# Fitting a nanobody to the loops and helix of a calcium-binding protein

The surface covered by this nanobody is a patchwork of several loops, a little strand and a helix near the target's C-terminus. The target is a calcium-binding protein from Gammaproteobacteria, and the sequence may represent just one domain. Every structure and every verdict on binding here comes from computational prediction, with nothing measured.

Target: MSSSKNAEIEERIYNDIVVDCYDELERSTGWHCYLDDRLAFPFEAECCQELTVSPLKMKERVVVTGMADQDYCEATMQVQIKWLDRTLAVPLVQLEASSDDVDEETVEAIGDWHYWVEQGYHF

Starting nanobody: QVQLVESGGGLVQAGGSLRLSCAASGIILRENIMAWYRQDPGKQRALVARIRGPDRTEYDDSVKGRFTISRDNAKNTVHLQMNSLKPEDTAVYYCNALDLYWGIHYWGQGTQVTVSS

Backbone model:
Amino acid sequence: MSSSKNAEIEERIYNDIVVDCYDELERSTGWHCYLDDRLAFPFEAECCQELTVSPLKMKERVVVTGMADQDYCEATMQVQIKWLDRTLAVPLVQLEASSDDVDEETVEAIGDWHYWVEQGYHF
Amino acid sequence: QVQLVESGGGLVQAGGSLRLSCAASGIILRENIMAWYRQDPGKQRALVARIRGPDRTEYDDSVKGRFTISRDNAKNTVHLQMNSLKPEDTAVYYCNALDLYWGIHYWGQGTQVTVSS
Repeated sequence: MSSSKNAEIEERIYNDIVVDCYDELERSTGWHCYLDDRLAFPFEAECCQELTVSPLKMKERVVVTGMADQDYCEATMQVQIKWLDRTLAVPLVQLEASSDDVDEETVEAIGDWHYWVEQGYHF
Repeated sequence: QVQLVESGGGLVQAGGSLRLSCAASGIILRENIMAWYRQDPGKQRALVARIRGPDRTEYDDSVKGRFTISRDNAKNTVHLQMNSLKPEDTAVYYCNALDLYWGIHYWGQGTQVTVSS
């Protein structure tokens, strides 16, 4: 539980994702760039967390089609989804990849973001 | 204003049980990671248990099988059921909420648990 810090993920975060970032905008930009590069859009995801800011319900499946514009990612990383023939942005923290059909790099990057949020780190 | 108020601490004999409660106001529990931390004398706070979503729980190895975290979203309360208590469980226990959107931690003032041998 105290060992919830993961050395591999910590190294990836501080050597690759937020390296040379000195303020909130730089750190959010670092995360946005990392996720945009690593997530293999489109991919299927499932809601693992209900949030008032989002219409998604637990276990609802969606197709993630891209990162939301960086403007929407200043508080938290958000992704674009196709939902009911509409496109909207939802927080990535409420989604998990389907492990059976989603490539390892995408699963890893989603896990990296969940780790960041679960550690309580800030941009 | 966010408030977390712990209750249920006290003195108990080894092998006994206590149920800690955390009454929350100003936050929506299901939108936070809720946790119990404890602070042993002379040490830093350490995670004991946390809960996210309806059924994602995580426990420190030293308490697995003995402690159970749960939450009642309707009453906006979080609980820690502590069974088979040992003297080494003596600590101040703190309720914590981590806002999943803003990344902000909220803390209660703590409740003392003392387990006598």

Residues are numbered sequentially along each chain, not by an antibody scheme. The nanobody reaches the target with all three binding loops, CDR1, CDR2 and CDR3. Each mutant is made from, and compared with, the best design so far, which we call the reference.

## CDR1 and CDR3, along the target's loops and helix

The first mutant pairs Ile33→Asn in CDR1 with Ile104→Val in CDR3. Ile33 rests against target Glu118, while Ile104 only grazes target His122. The mutant's predicted affinity seems about the same as the reference's, so neither swap is kept.

Asn33 just brushes target Gln49 and Glu118, and Val104 stays marginal. Binder Arg52 loses its hydrogen bonds to target Gln49, Val93 and His114, while binder His105 gains one to the backbone of target Glu118. These changes may offset each other.

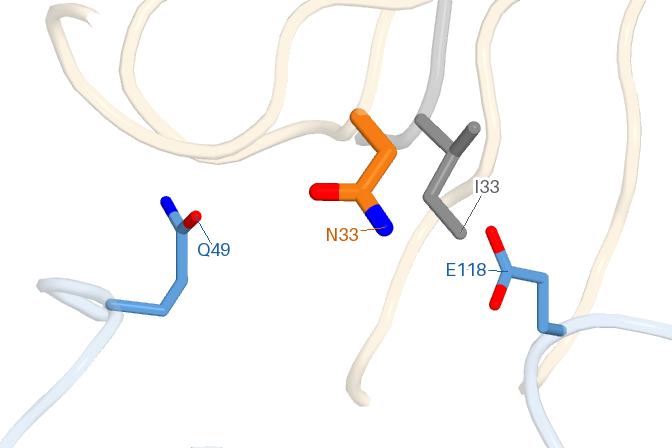
Ile33→Asn near target Gln49 and Glu118, with the old side chain in gray, the new one in orange and target residues in blue. Each close-up shows one of several predicted models, with close polar atoms joined by dashes; the text goes by what most predictions agree on, which may be fewer bonds.

Glu31→Asp shortens a CDR1 side chain that lies against target Leu51 and Thr52 and hydrogen-bonds to Thr52, including its backbone. Built from the starting design, this mutant is predicted to be the stronger binder and becomes the reference.

Asp31 keeps those contacts. Binder Ile28 now also meets target Thr52, and binder Arg30 reaches target Glu50 and Thr52. The shorter acid probably lets CDR1 settle closer to this loop.

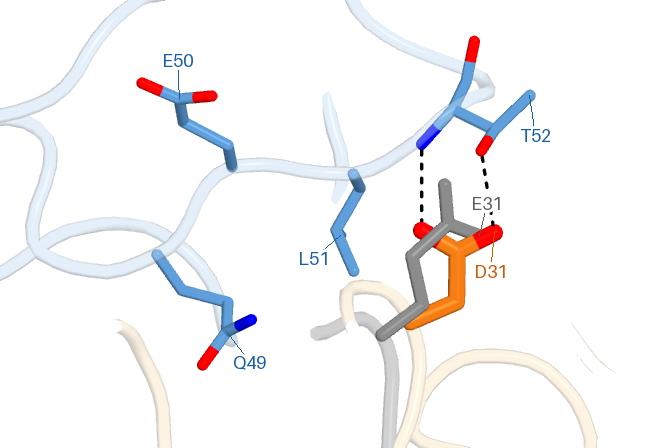
Glu31→Asp beside target Gln49, Glu50, Leu51 and Thr52.

In CDR3, Gly103→Arg puts a long side chain where glycine makes only faint contact with target Gly120. The computed result is a gain in binding, and Arg103 is carried forward.

The arginine hydrogen-bonds to the backbones of target Ala75 and Tyr121 and lies against target Val117, Gly120 and Phe123. It appears to fill unused space, with its hydrocarbon stem on nonpolar surface and its charged tip supplying donors to backbone oxygens.

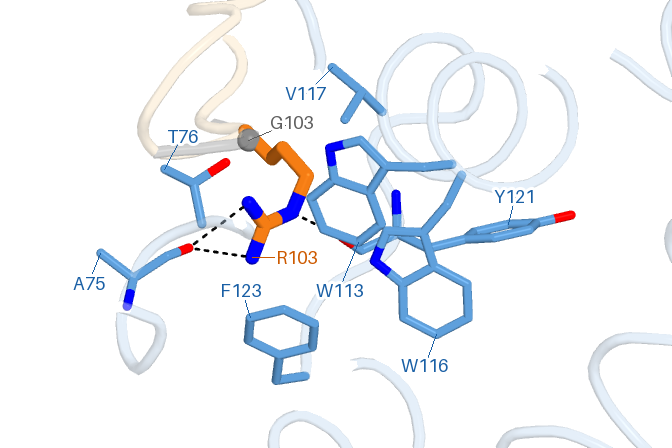
Gly103→Arg among target Ala75, Val117, Tyr121 and Phe123.

Met34→Asn changes a CDR1 residue that has no steady contact with the target. In the prediction, this mutant looks like a far worse binder than the reference.

Asn34 makes no steady contact either, but the pose shifts, and binder Ile28 and Asp31 lose contacts with target Thr52. This position usually points into a nanobody's core, so a polar residue may undermine the support beneath CDR1.

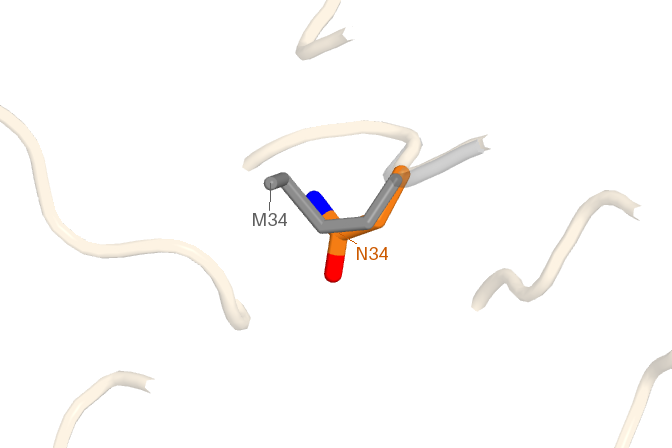
Met34→Asn, with the old binder laid onto the new pose and no target residue close enough to draw.

Arg103→Glu and His105→Tyr come together in CDR3. Arg103 spans target Ala75 and the segment around Tyr121, while His105 skims target Gln119 and Gly120. Introduce both and you get a steep decline in predicted binding.

Glu103 retains only the contact with target Val117. Tyr105 hydrogen-bonds to the backbone of target Gln119 and rests on Gly120. Glutamate cannot donate arginine's hydrogen bonds, a plausible cause, though the two swaps are not separated here.

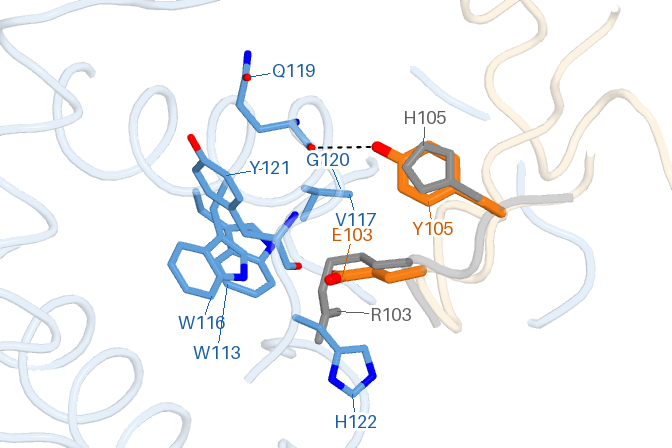
Arg103→Glu and His105→Tyr near target Val117, Gln119, Gly120 and Tyr121.

## The middle of CDR3

Binder Leu100 sits against target Gln49 and Leu51. Given Leu100→Lys, the mutant is expected to fall far short of the reference in binding.

No reliable pose emerges, so there are no new contacts to read. A likely difficulty is the cost of burying a charge in a partly nonpolar spot.

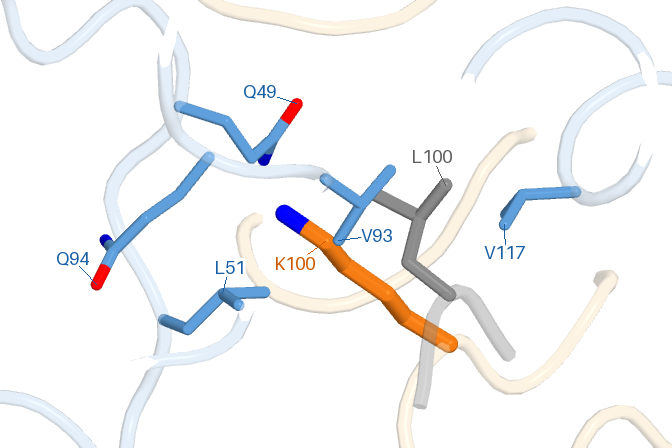
Leu100→Lys laid onto the earlier pose, near target Gln49, Leu51, Val93 and Val117.

Leu100→Tyr replaces the same leucine, next to target Gln49 and Leu51, with an aromatic ring. The modelled affinity appears lower than the reference's.

The nanobody adopts a different pose, in which Tyr100 lies against target Thr29 and Cys33 and hydrogen-bonds to target His32. The move suggests that the ring fits the original site poorly.

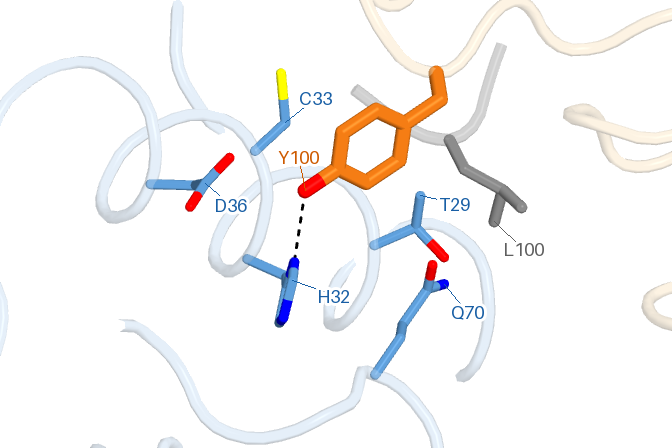
Leu100→Tyr near target Thr29, His32 and Cys33, with the old binder laid onto the new pose.

Tyr101→Lys is combined with His105→Val. Binder Tyr101 nestles among target Val53, Ala75, Thr76 and Pro91, whereas His105 hardly reaches target Gln119 and Gly120. The resulting mutant is predicted to be much the weaker binder.

It has no dependable pose. Trading a well-packed ring for a flexible, charged chain is the likelier cause, but neither swap is tested alone.

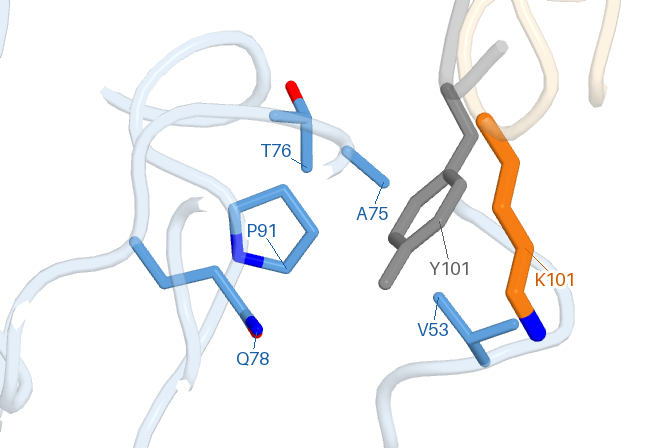
Tyr101→Lys laid onto the earlier pose, among target Val53, Ala75, Thr76 and Pro91.

## Around target Gln49 and Glu118

Arg30→Lys alters a CDR1 residue that touches target Glu50, hydrogen-bonds to target Thr52 and bonds through its own backbone to target Gln49. For computed binding, the result is rough parity, and the reference stays.

Lys30 keeps the backbone bond and leans on target Thr52, while binder Arg50 loses a hydrogen bond to the backbone of target Glu118. The contacts particular to Arg30's side chain seem to matter little.

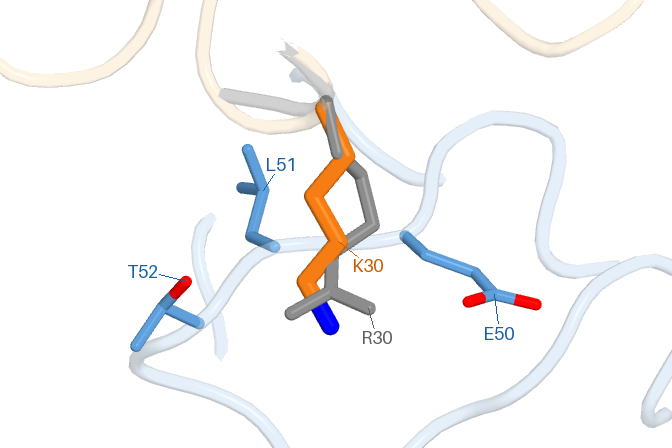
Arg30→Lys beside target Glu50, Leu51 and Thr52.

Arg50→Lys in CDR2 is paired with His105→Ser. Arg50 forms a salt bridge with target Glu118 and hydrogen-bonds to its backbone, and His105 lies at the fringe, by target Gln119 and Gly120. This mutant looks like a better binder in the prediction, and both swaps enter the reference.

Lys50 preserves the salt bridge without the backbone bond, Ser105 has no steady contact, and binder Leu100 now touches target Val93. Slimmer side chains may allow closer seating, but neither swap can claim the credit alone.

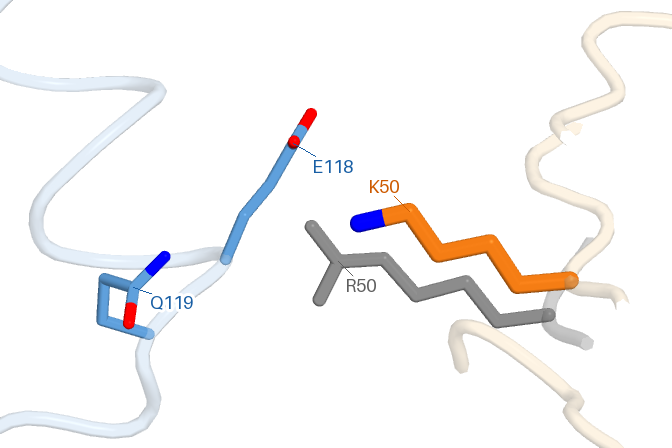
Arg50→Lys near target Glu118 and Gln119.

Binder Leu100, now against target Gln49, Leu51 and Val93, is the site of Leu100→Phe. Make this swap and predicted binding drops sharply.

Phe100 touches the same residues, and binder Arg52 loses its hydrogen bond to target Gln49. That hardly explains so large a loss, although the result with tyrosine also suggests that rings suit this site poorly.

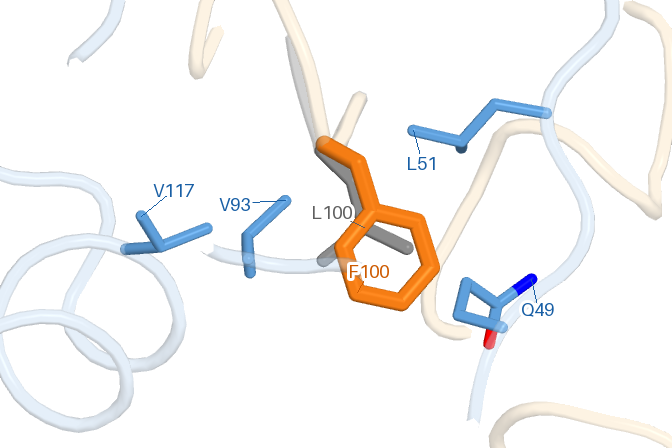
Leu100→Phe among target Gln49, Leu51, Val93 and Val117.

## CDR3 and CDR1 on neighboring patches

Arg103→Pro replaces the side chain that bonds to the backbones of target Ala75 and Tyr121 and covers Val117, Gly120 and Phe123. The mutant is expected to bind less well than the reference.

Pro103 rests only on target His122. Binder Leu47, in the framework, picks up target Ser3, but this apparently cannot make up for arginine's reach and hydrogen bonds.

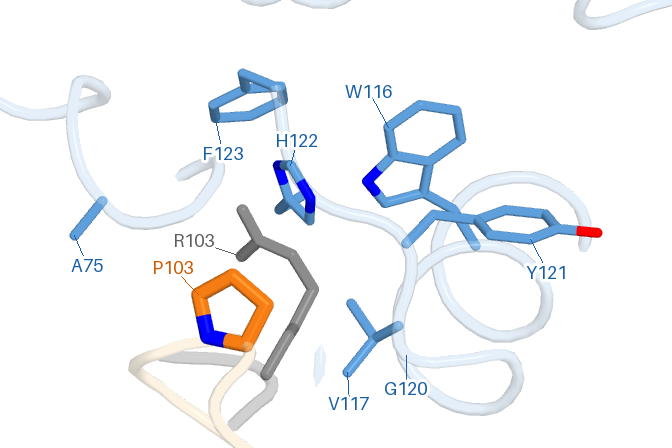
Arg103→Pro near target Ala75, Val117, Tyr121 and His122.

Leu100→Ile changes the branching of the side chain that meets target Gln49, Leu51 and Val93. Predicted affinity seems essentially unchanged, so leucine stays.

Ile100 holds those contacts and adds target Val117, while binder Asp31 gains target Leu51. The site appears to accept either aliphatic residue of this size, and extra contacts need not bring an advantage.

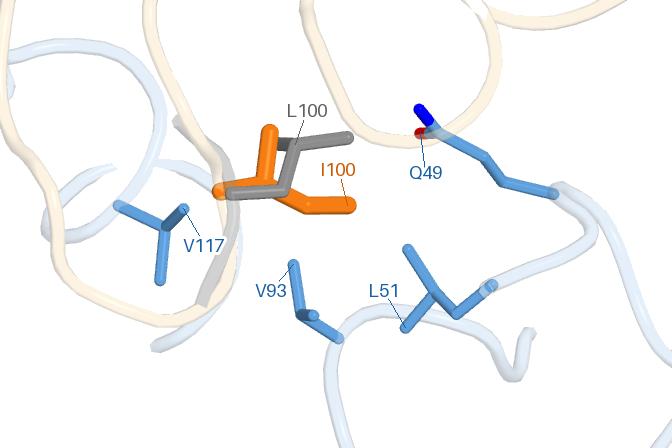
Leu100→Ile among target Gln49, Leu51, Val93 and Val117.

Arg30→Ser trims away most of the CDR1 side chain that reaches target Glu50 and Thr52. The mutant is computed to be neither clearly stronger nor weaker, and the swap is not kept.

Ser30 retains just the backbone hydrogen bond to target Gln49, and binder Leu47 gains target Ser3. Arginine, lysine and serine all make that bond, which suggests that this position contributes mainly through its backbone.

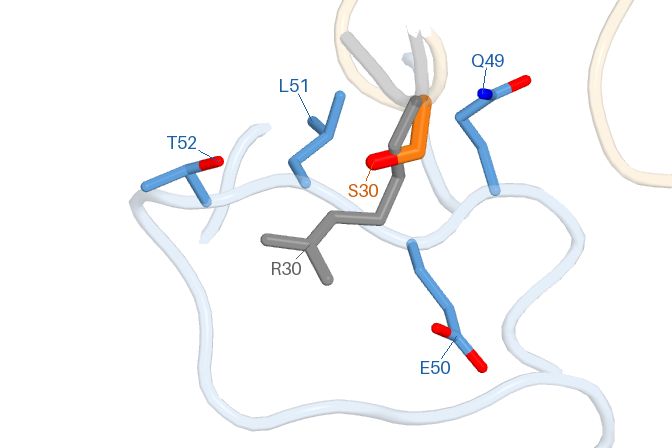
Arg30→Ser beside target Gln49, Glu50, Leu51 and Thr52.

Arg103→Ser makes the same substitution in CDR3, where arginine links target Ala75 with Val117, Gly120, Tyr121 and Phe123. The modelled result is a loss in binding relative to the reference.

Ser103 offers only a hydrogen bond from its backbone to target His122. Like glycine and proline, it is probably too short to span this part of the target.

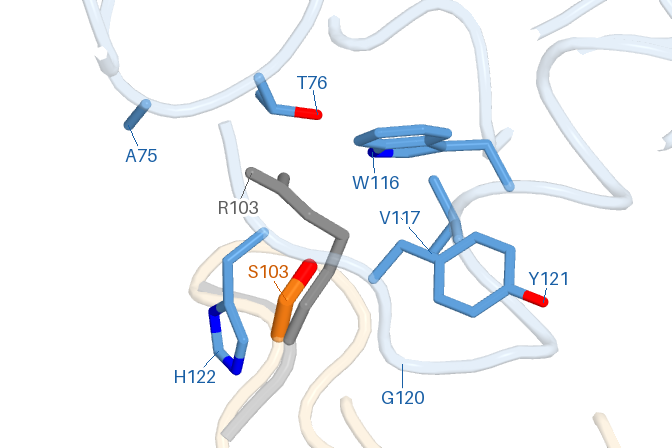
Arg103→Ser near target Ala75, Val117, Tyr121 and His122.

Asp31→Gln lengthens and neutralizes the CDR1 residue that touches and hydrogen-bonds to target Thr52. As predicted, this mutant looks like a worse binder than the reference.

The pose changes, leaving Gln31 against target Thr65. With aspartate ahead of both glutamate and glutamine, the Thr52 site seems to prefer a short hydrogen-bond acceptor, and the negative charge may help too.

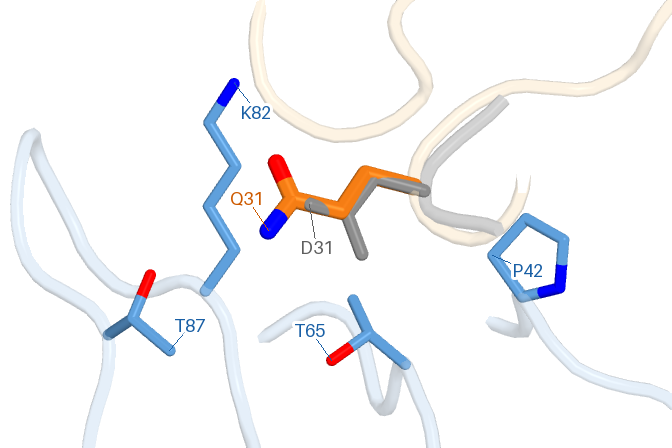
Asp31→Gln near target Thr65, Lys82 and Thr87, with the old binder laid onto the new pose.

## The helix face and its borders

Binder Ile33 still rests against target Glu118. Introduce Ile33→Met and you get an improvement in predicted binding, which makes this mutant the reference.

Met33 rests on the same glutamate. Binder Asp31 gains target Leu51, while binder Leu100 loses target Leu51 and Val93. The contacts offer no clear explanation, though a flexible, unbranched chain may fit the glutamate's stem more comfortably.

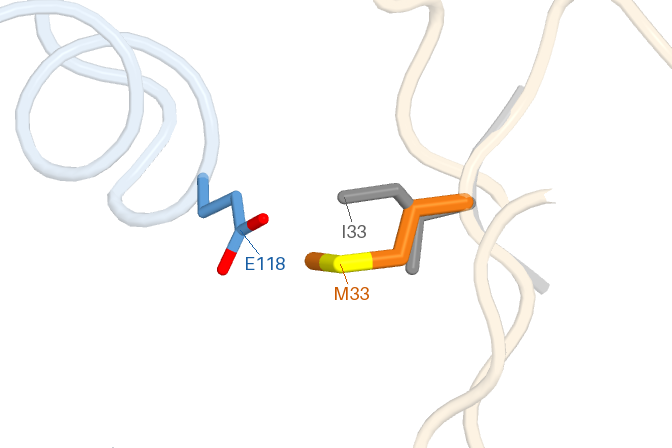
Ile33→Met against target Glu118.

In this reference, binder Leu100 lies against target Gln49 and Val117. Given Leu100→His, the mutant is expected to trail far behind in binding.

No trustworthy pose is found. Histidine is both polar and ring-shaped, and the earlier swaps here suggest that the site is a poor match for such chemistry.

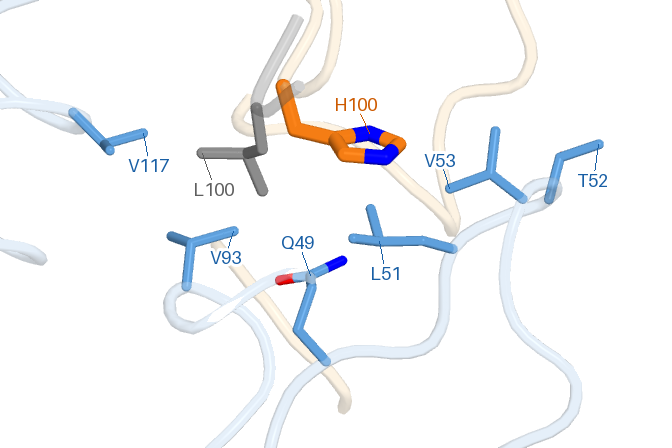
Leu100→His laid onto the earlier pose, near target Gln49, Leu51, Val93 and Val117.

Arg52→Pro in CDR2 comes with Arg103→Lys in CDR3. Arg52 forms a salt bridge with target Glu118 and hydrogen-bonds to target Gln49, His114 and the Val93 backbone, while Arg103 bonds to the backbones of target Ala75 and Tyr121. The predicted affinity appears far lower than the reference's.

Pro52 only brushes target Gln49 and Glu118. Lys103 keeps the bond to target Ala75, lies against Trp116 and Val117, and bonds through its backbone to His122. Binder Leu100 trades target Val117 for Leu51, which binder Asp31 loses. Dismantling Arg52's network is the more plausible cause, but the lysine may contribute.

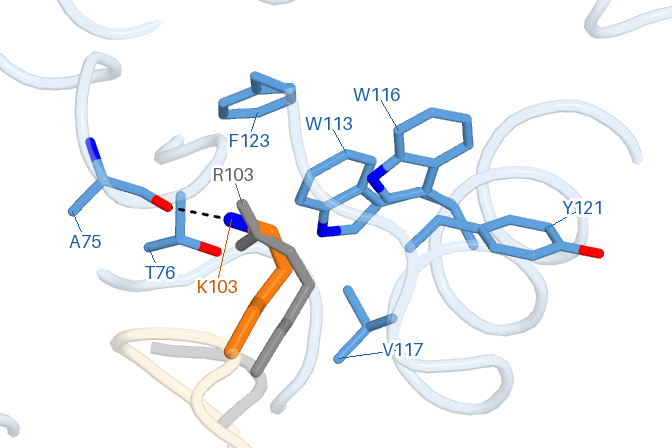
Arg103→Lys among target Ala75, Trp116, Val117 and Tyr121.

## What this target wants

The best design overall carries Glu31→Asp, Ile33→Met, Arg50→Lys, Gly103→Arg and His105→Ser. It is predicted to bind far better than the start, with a confidently modelled interface.

Final nanobody: QVQLVESGGGLVQAGGSLRLSCAASGIILRDNMMAWYRQDPGKQRALVAKIRGPDRTEYDDSVKGRFTISRDNAKNTVHLQMNSLKPEDTAVYYCNALDLYWRISYWGQGTQVTVSS

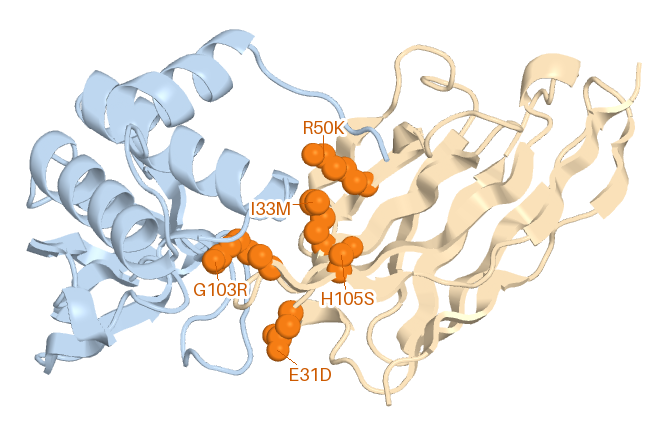
The final complex, with the target in pale blue, the binder in pale orange and side chains that differ from the start as orange spheres.

In CDR1, the predictions favor a short acid at position 31 for target Thr52 and methionine at 33 against target Glu118. They also favor keeping Met34, probably as structural support. Position 30 tolerates long or short polar side chains while its backbone bonds to target Gln49.

In CDR2, the favored design meets target acids with positive charges: Lys50 and Arg52 pair with target Glu118, and Arg56 with target Glu96. Binder Pro54 rests on target Met58. Positions 54 and 56 are never varied, and 50 and 52 change only alongside other swaps, so their individual weight is less certain.

In CDR3, the predictions favor leucine or isoleucine at 100, and arginine at 103 to reach the backbones of target Ala75 and Tyr121. Tyr101 looks worth keeping in its largely nonpolar patch, and position 105 appears to need no steady contact. The changes they disfavor are rings or lysine at 100, short side chains at 103, glutamine at 31 and asparagine at 34. On the weaker evidence of paired swaps, they also argue against an acid at 103 and against giving up Arg52 or Tyr101.